# How a minibinder sits on a bacterial nucleotidyltransferase

The starting design is a 65-residue minibinder that lays its third strand alongside a strand of its target, a bacterial nucleotidyltransferase family protein. All structures and binding outcomes described here are computed rather than measured.

Target sequence: MRPLSSDLREFIHLLNTKSVKYVIVGAWALAFHGRPRYTGDLDIFIAREQDNADRLMEVIEAFGFGQSGIKRDDFLRVDHVIQLGRAPNRIDILTGISGVAFDEAWESREQGSISDVAVFVISRELLIKNKRAANRDKDQADIKLLEKTRPPRS

Starting design: EDFRLDVRATGNFLYVIVGPARIILLFISDDPEEDERLLQEFREEFNLTDEQFERVLAVYRAARQ

Modelled complex:
């Protein structure tokens, strides 16, 4: 697995320090559960709640984006992507993902480590559910990988 | 199906709304040649029309003054 950049590690650290409700999804979640690979964008699924938006604004300010025009209400919009920057250090903050509600992702979240940074990650089963709902060609391959690498215990 | 593009400068950033559901922050850096190269990549990624891209450049260049 390619290590996270220092900016991405700092952002996750701030999410934890400010007690933001989030789970990692997308390519980094696939790497966490499946085979470690190099990966691109950091995809962060967040609770669309007033207190969480306030905490996210603290993260935005601490990360140096306080004058960026991002507002608390941007994190409360339904099914939105707030994209910070562009590759290779792109962060996408998601208020919705296909087929999975935030509350169920939060209740079944897994705690682990990526590049020595503590993270909350979507469960394997909900990542499969998300990819089935998205139903693209590459998602079908990802589902097979996730099913093939499932631990033998229930 | 109106492809929405709204752009404004704030601090060292362009705050851009693209389509119905995406907000994008782009940097205004100390290197205008690199900035404009990255804006071309942005144009290509979202298939901006010439008119849309000229609006992005106009906001960017005004912010640098």
């Amino acid at each position: 697995m390619r290590p996270l950049s220092s900016d991405l590690r700092e952002f996750i650290h701030l999410l934890n320090t400010k007690s933001v409700k989030y789970v990692i999804v997308g390519a980094w979640a696939l790497a966490f559960h499946g085979r470690p690979r190099y990966t691109g964008d950091l995809d962060i699924f967040i609770a669309r709640e007033q207190d969480n938006a306030d905490r996210l604004m603290e993260v935005i300010e601490a990360f140096g984006f306080g004058q960026s025009g991002i507002k608390r209400d941007d994190f409360l919009r339904v099914d939105h992507v707030i994209q910070l920057g562009r590759a290779p250090n792109r962060i996408d903050i998601l208020t919705g993902i296909s087929g999975v509600a935030f509350d169920e992702a939060w209740e079944s979240r897994e705690q682990g480590s990526i590049s020595d940074v503590a993270v909350f990650v979507i469960s394997r089963e909900l990542l499969i559910k998300n990819k089935r709902a998205a139903n693209r060609d590459k998602d079908q391959a990802d589902i097979k990988l996730l099913e093939k690498t499932r631990p033998p215990r229930s | 199906e109106d492809f929405r593009l709204d752009v404004r400068a704030t601090g060292n950033f362009l705050y851009v709304i693209v389509g119905p559901a995406r907000i994008i922050l782009l940097f205004i850096s100390d290197d205008p040649e690199e900035d404009e190269r990255l804006l071309q990549e942005f144009r290509e990624e979202f298939n901006l029309t010439d008119e849309q891209f000229e609006r992005v450049l106009a906001v960017y260049r005004a912010a640098r003054q």

Backbone hydrogen bonds join binder Ala21, Ile23 and Ile23's same-face neighbour Leu25 to target Val81, Gln83 and Gly85. Beside this seam, binder Thr10, Phe13, Tyr15, Leu25 and Phe27 cover a target loop running from Phe65 to Ile70. The binder's first helix adds salt bridges from Glu45 to target Arg86 and Arg90. Throughout, residues numbered 65 or higher are the target's, and lower numbers are the binder's.

## Around the target's Phe65 loop

What does R8T do, given that binder Arg8 sits near another positive charge, target Lys71? Predicted binding is about the same, so the starting design stays. Thr8 makes no lasting target contact, while binder Ile23 picks up target His80. The repulsion probably costs little.

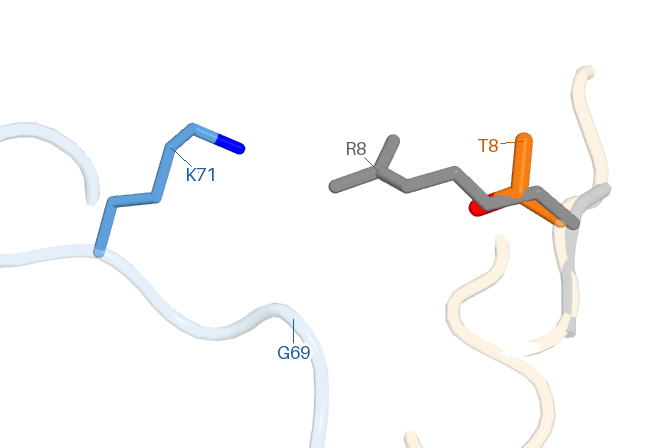
R8T near target Gly69 and Lys71, with the old side chain gray, the new one orange and target residues blue. The close-ups each come from a single predicted structure, whose polar contacts are dashed; the discussion ignores those that don't recur across predictions.

How does R8E/Y15F/L38P fare? Besides Arg8, it replaces Tyr15, which rests on target Gly69 and Ile70 and hydrogen-bonds to Asp74, and Leu38, which grazes Arg86. The mutant is expected to be a much weaker binder and is dropped. It cannot be placed reliably on the target. A proline in the helix or the missing tyrosine hydroxyl could be responsible, but neither is tested alone.

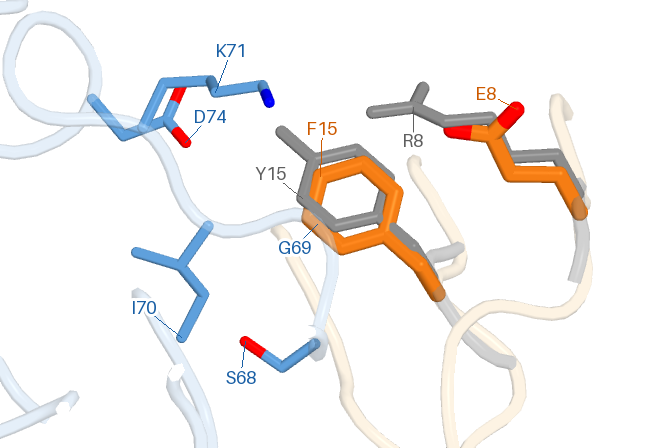
Y15F and R8E beside target Ser68, Gly69, Ile70, Lys71 and Asp74.

What about G11A, in a binder loop that just brushes target Gln67? It is predicted to impair binding and is not kept. The docking becomes uncertain, perhaps because the loop needs a backbone shape that glycine adopts more easily.

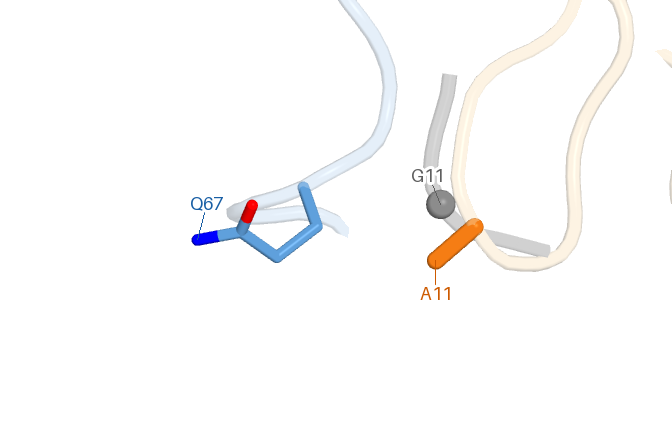
G11A next to target Gln67.

## Along the paired strands

Binder Ile23 lies against target Asp74 and Ile82, with its backbone bonded to Val81 and Gln83. What happens with I23L? Predicted binding is far weaker, and isoleucine stays. No convincing complex emerges. Leucine is the same size, so shape probably matters: isoleucine branches at the beta carbon, next to the backbone, which suits a strand.

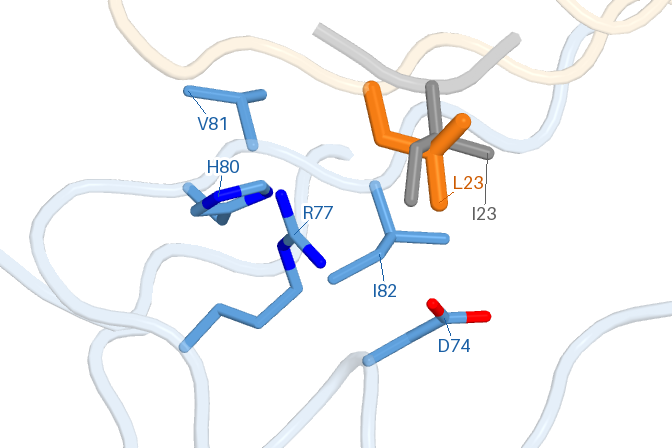
I23L among target Asp74, Arg77, His80, Val81 and Ile82.

What does L26A do to a binder residue that leans on target Arg86? This replacement is predicted to impair binding severely and is discarded. The mutant has no dependable placement. Leucine may be needed to cover the hydrocarbon stem of the arginine or to support the binder's own fold.

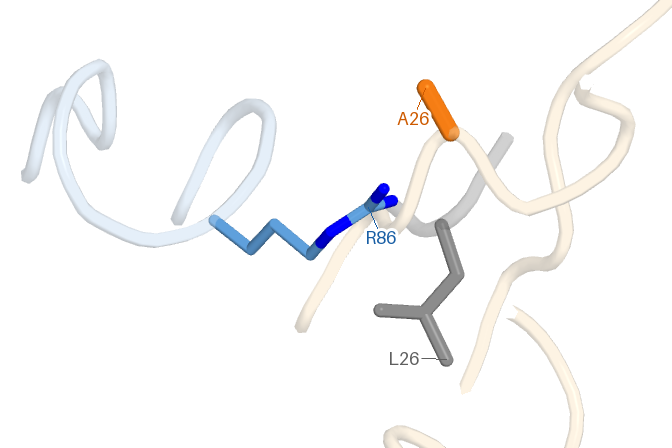
L26A beside target Arg86.

How does I24V compare, where binder Ile24 touches target Gln83? It is predicted to improve binding and becomes the best design so far. Val24 still touches Gln83, while binder Tyr15 now presses against target Asp74 and Ile23 reaches Arg77. Valine keeps the beta branch with less bulk, which may let the strands settle together.

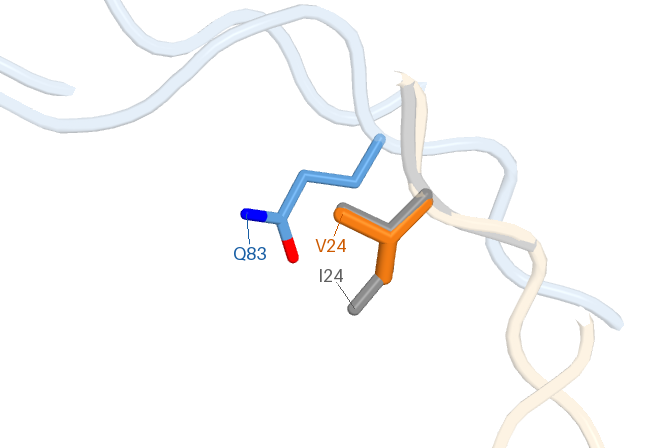
I24V against target Gln83.

Binder Leu25 nestles among target Phe65, Ser68, Ile70 and Leu84, and its backbone pairs with Gln83 and Gly85. What comes of L25I? The mutant is expected to be a stronger binder, so L25I is carried forward with I24V. Ile25 keeps the same partners, although the newly gained packing at Tyr15 and Ile23 fades, as does a Tyr15 hydrogen bond to target Lys71. The contacts do not explain the gain; beta branching may steady the strand.

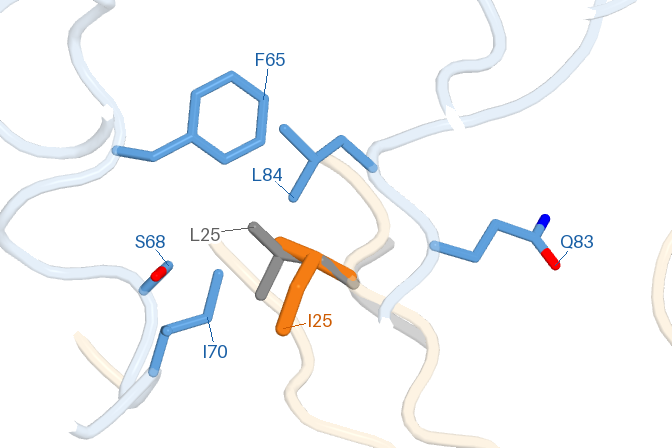
L25I among target Phe65, Ser68, Ile70, Gln83 and Leu84.

What is the effect of S29T, just past the strand, where binder Ser29 has no regular target partner? Predicted binding is essentially unchanged, and serine stays. Binder Ile23 gains contact with target Ile82, but Thr29 remains unengaged, which probably explains the tolerance.

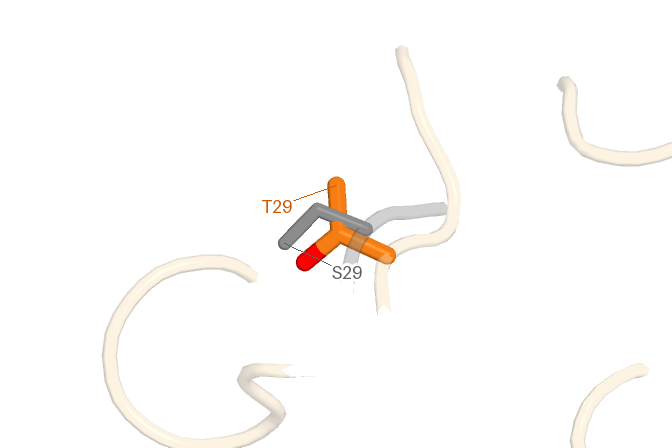
S29T, with no target residue close enough to be drawn.

What happens when I25M replaces the isoleucine lodged among target Phe65, Ser68, Ile70 and Leu84? Predicted binding is much weaker, so Ile25 is retained. Met25 reaches the same residues but loses the backbone hydrogen bond to Gly85. A flexible, unbranched side chain may hold the strand in place less well than leucine or isoleucine.

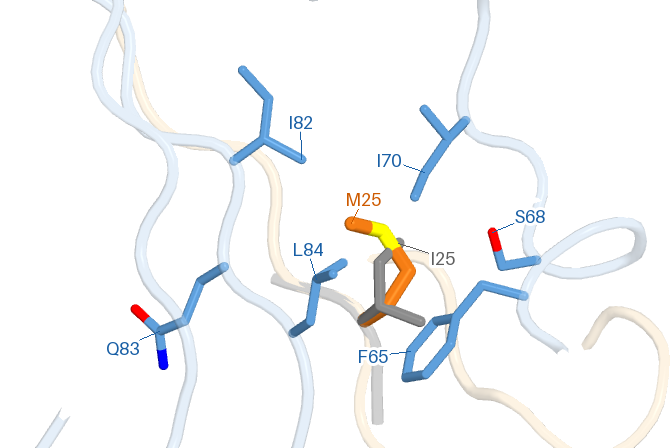
I25M with target Phe65, Ser68, Ile70, Ile82, Gln83 and Leu84.

## The seam and its flanks

How does R22H/V24T/R37W do? Binder Arg22 touches target Val81, hydrogen-bonds to Gln83 and forms a salt bridge with Asp92, despite the nearby Arg90. Val24 meets Gln83, and Arg37 has no steady partner. The combination is predicted to impair binding greatly and is set aside.

His22 keeps only Val81, Thr24 adds a hydrogen bond to Gln83, and Trp37 reaches target Ala87. Elsewhere, binder Tyr15 loses Ile70 and Phe27 loses Phe65. Giving up the polar contacts of Arg22 is a plausible cause, though any of the replacements could contribute.

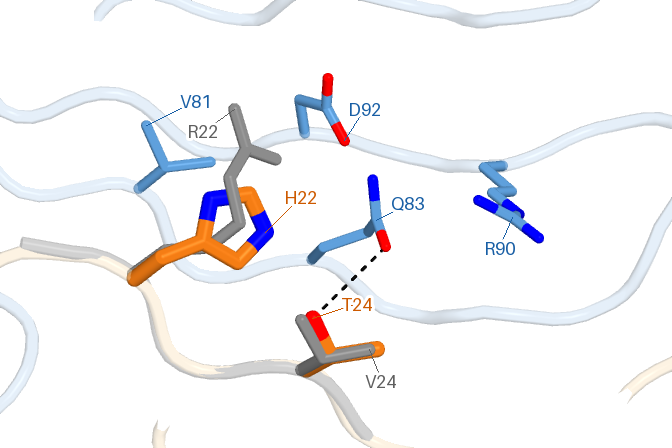
R22H and V24T near target Val81, Gln83, Arg90 and Asp92.

What about R8Q/Y15F/I23F? It alters Arg8 near target Lys71, Tyr15 on Gly69 and Ile70, and Ile23 in the seam; the latter two also contact Asp74. This mutant is expected to be a far weaker binder and is dropped. Its position on the target is unresolved. A ring at position 23 might crowd the seam, and Phe15 cannot hydrogen-bond to Asp74, but the effects cannot be separated.

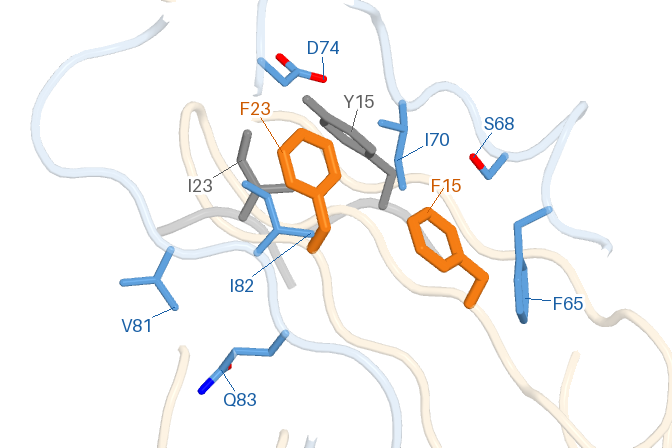
I23F and Y15F with target Phe65, Ser68, Ile70, Asp74, Val81, Ile82 and Gln83.

What follows from Y15H/A21N/L38T? Binder Tyr15 contacts target Gly69, Ile70 and Asp74, Ala21 touches His80 and pairs with Val81, and Leu38 rests on Arg86. Predicted binding is stronger, and all three replacements join the best design so far.

His15 hydrogen-bonds to the backbone of target Gly69, giving up Ile70 and Asp74. Asn21 adds a hydrogen bond to the Asp79 backbone, and Thr38 adds one to Arg86, both keeping their earlier contacts. Binder Ile23 also gains His80, and Arg8 is no longer close to Lys71. Well-placed polar groups probably suit these edges of the interface, but the credit belongs to the set.

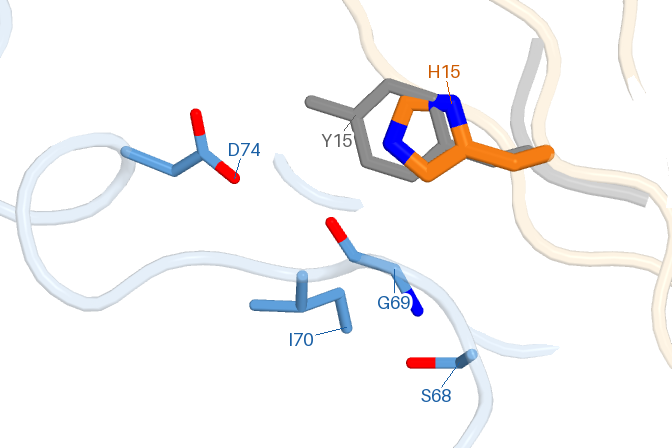
Y15H beside target Ser68, Gly69, Ile70 and Asp74.

What does V16T/P20S/R55Q do, when binder Pro20 only skims target Arg77 and neither Val16 nor Arg55 has a persistent target contact? Predicted binding is comparable, and the replacements are not kept. Ser20 brushes His80, and binder Ile23 trades His80 for Ile82. These positions seem too peripheral to matter much.

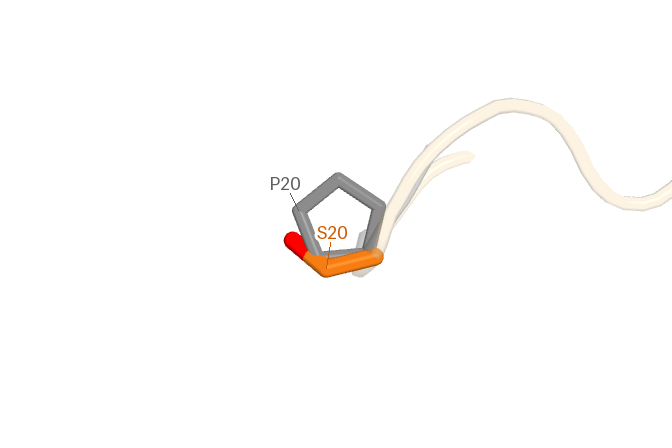
P20S, with no target residue near enough to show.

And F42L, at a helix position where binder Phe42 does not steadily touch the target? The mutant is expected to bind about as well, so Phe42 stays. Leu42 finds no partner either, and presumably fills a similar hydrophobic role within the binder.

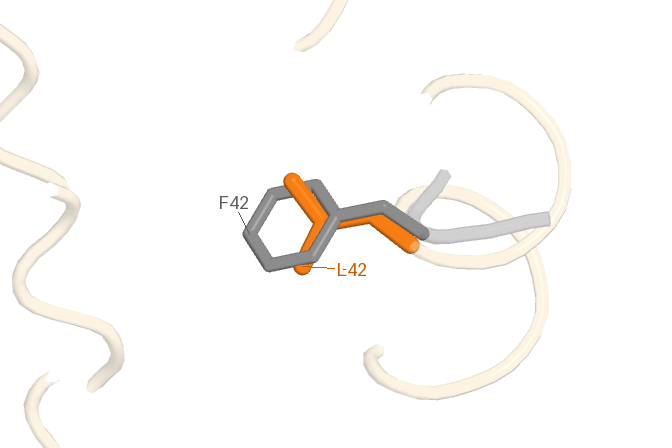
F42L, with no target residue within drawing distance.

Binder Ile23 now lies against target Asp74 and His80. What does I23K bring? It is predicted to impair binding and is rejected. Lys23 does form a salt bridge with Asp74 and preserves the backbone pairing, but it loses His80, and binder Asn21 swaps its packing against His80 for a backbone hydrogen bond. As with leucine here, the likely cost is the loss of isoleucine's compact, branched shape, which the charge pair does not repay.

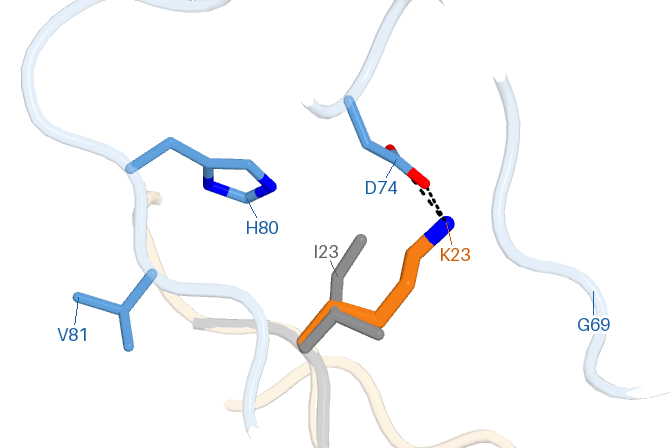
I23K near target Gly69, Asp74, His80 and Val81.

What does P20S do alone, replacing the proline that grazes target Arg77? Predicted binding is little changed, and proline remains. Ser20 again makes only glancing contact with His80, suggesting that this loop does not depend on proline's rigidity.

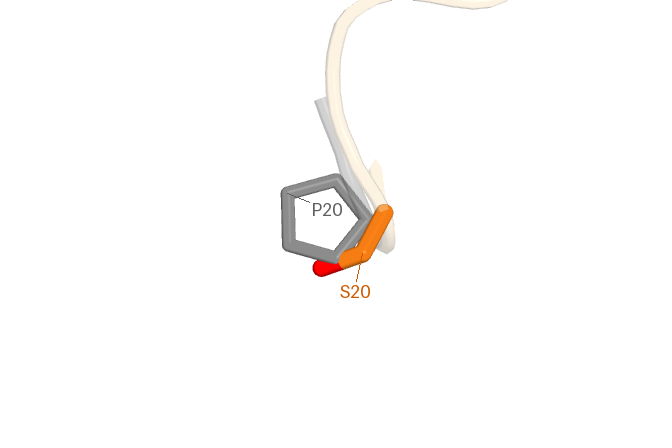
P20S alone, with no target residue close enough to appear.

How does V24I fare, restoring the original residue where binder Val24 meets target Gln83? Predicted binding is weaker, so valine stays. Ile24 also touches Gln83, and the contacts offer no explanation. Valine has now come out ahead in two backgrounds, which suggests that the smaller side chain fits better.

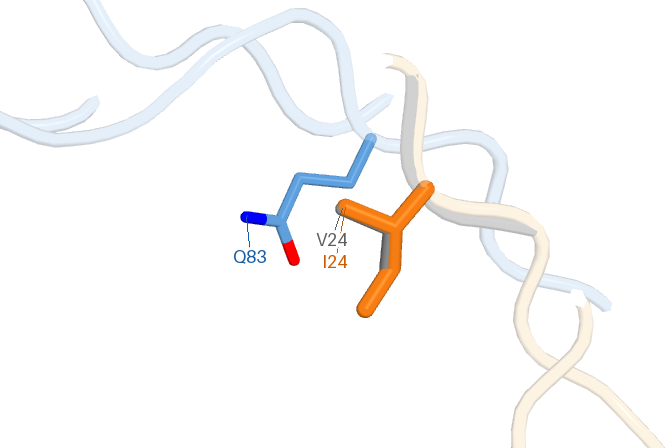
V24I against target Gln83.

Binder Thr38 touches and hydrogen-bonds to target Arg86. What happens with T38E? The mutant is expected to be a similar binder, and threonine is retained. Glu38 keeps the packing and forms a salt bridge with Arg86. The cost of stripping water from the charges may offset their attraction.

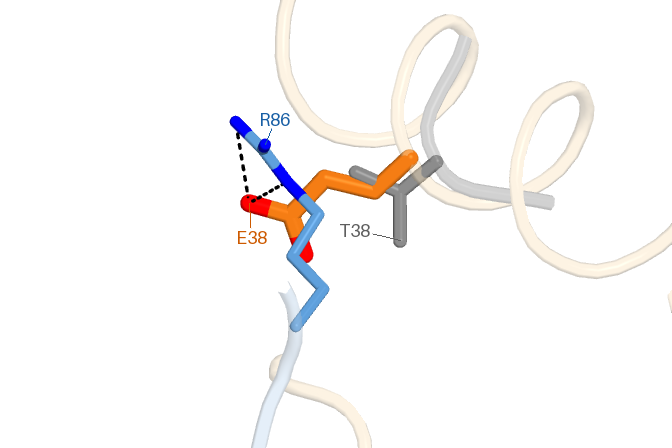
T38E beside target Arg86.

What about H15L, where binder His15 rests on target Gly69 and bonds to its backbone? The replacement is predicted to impair binding, so histidine stays. Leu15 still covers Gly69, but its side chain cannot make the hydrogen bond, which is the likely loss.

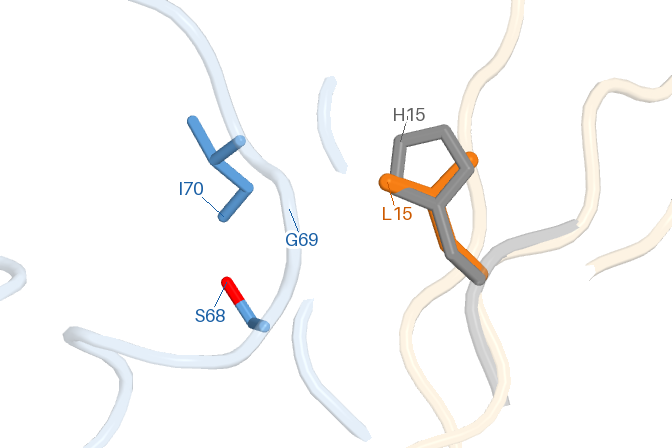
H15L next to target Ser68, Gly69 and Ile70.

## The whole interface

The best design overall carries Y15H/A21N/I24V/L25I/L38T. It is expected to be a much stronger binder than the starting design, and its interface is predicted with confidence.

Final design: EDFRLDVRATGNFLHVIVGPNRIVILFISDDPEEDERTLQEFREEFNLTDEQFERVLAVYRAARQ

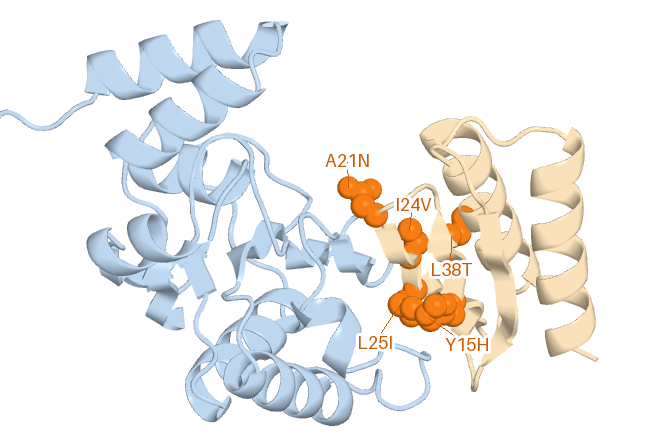
The final complex, with the target pale blue, the binder pale orange and the side chains that differ from the start as orange spheres.

The predictions favor a binder strand paired with the backbone of target Val81, Gln83 and Gly85, carrying beta-branched hydrophobic side chains: Ile23 by Asp74 and His80, the smaller Val24 on Gln83, and Ile25 among Phe65, Ser68, Ile70 and Leu84. They also favor keeping binder Leu26 and Gly11 over alanine. Binder Thr10 and Phe13 cover the target loop, though neither is varied.

Around that core, the models prefer polar partners. Binder His15 bonds to the backbone of target Gly69, and either threonine or glutamate at position 38 serves Arg86, with Glu34 and Glu45 meeting Arg86 and Arg90. Binder Asn21 reaches the Asp79 backbone and Arg22 reaches Gln83 and Asp92, although both are tested only in combination.

The predictions argue against leucine or lysine at binder position 23, methionine at 25 and leucine at 15. On this target, they favor preserving the shape of the paired strand and the hydrogen bonds beside it over adding another salt bridge.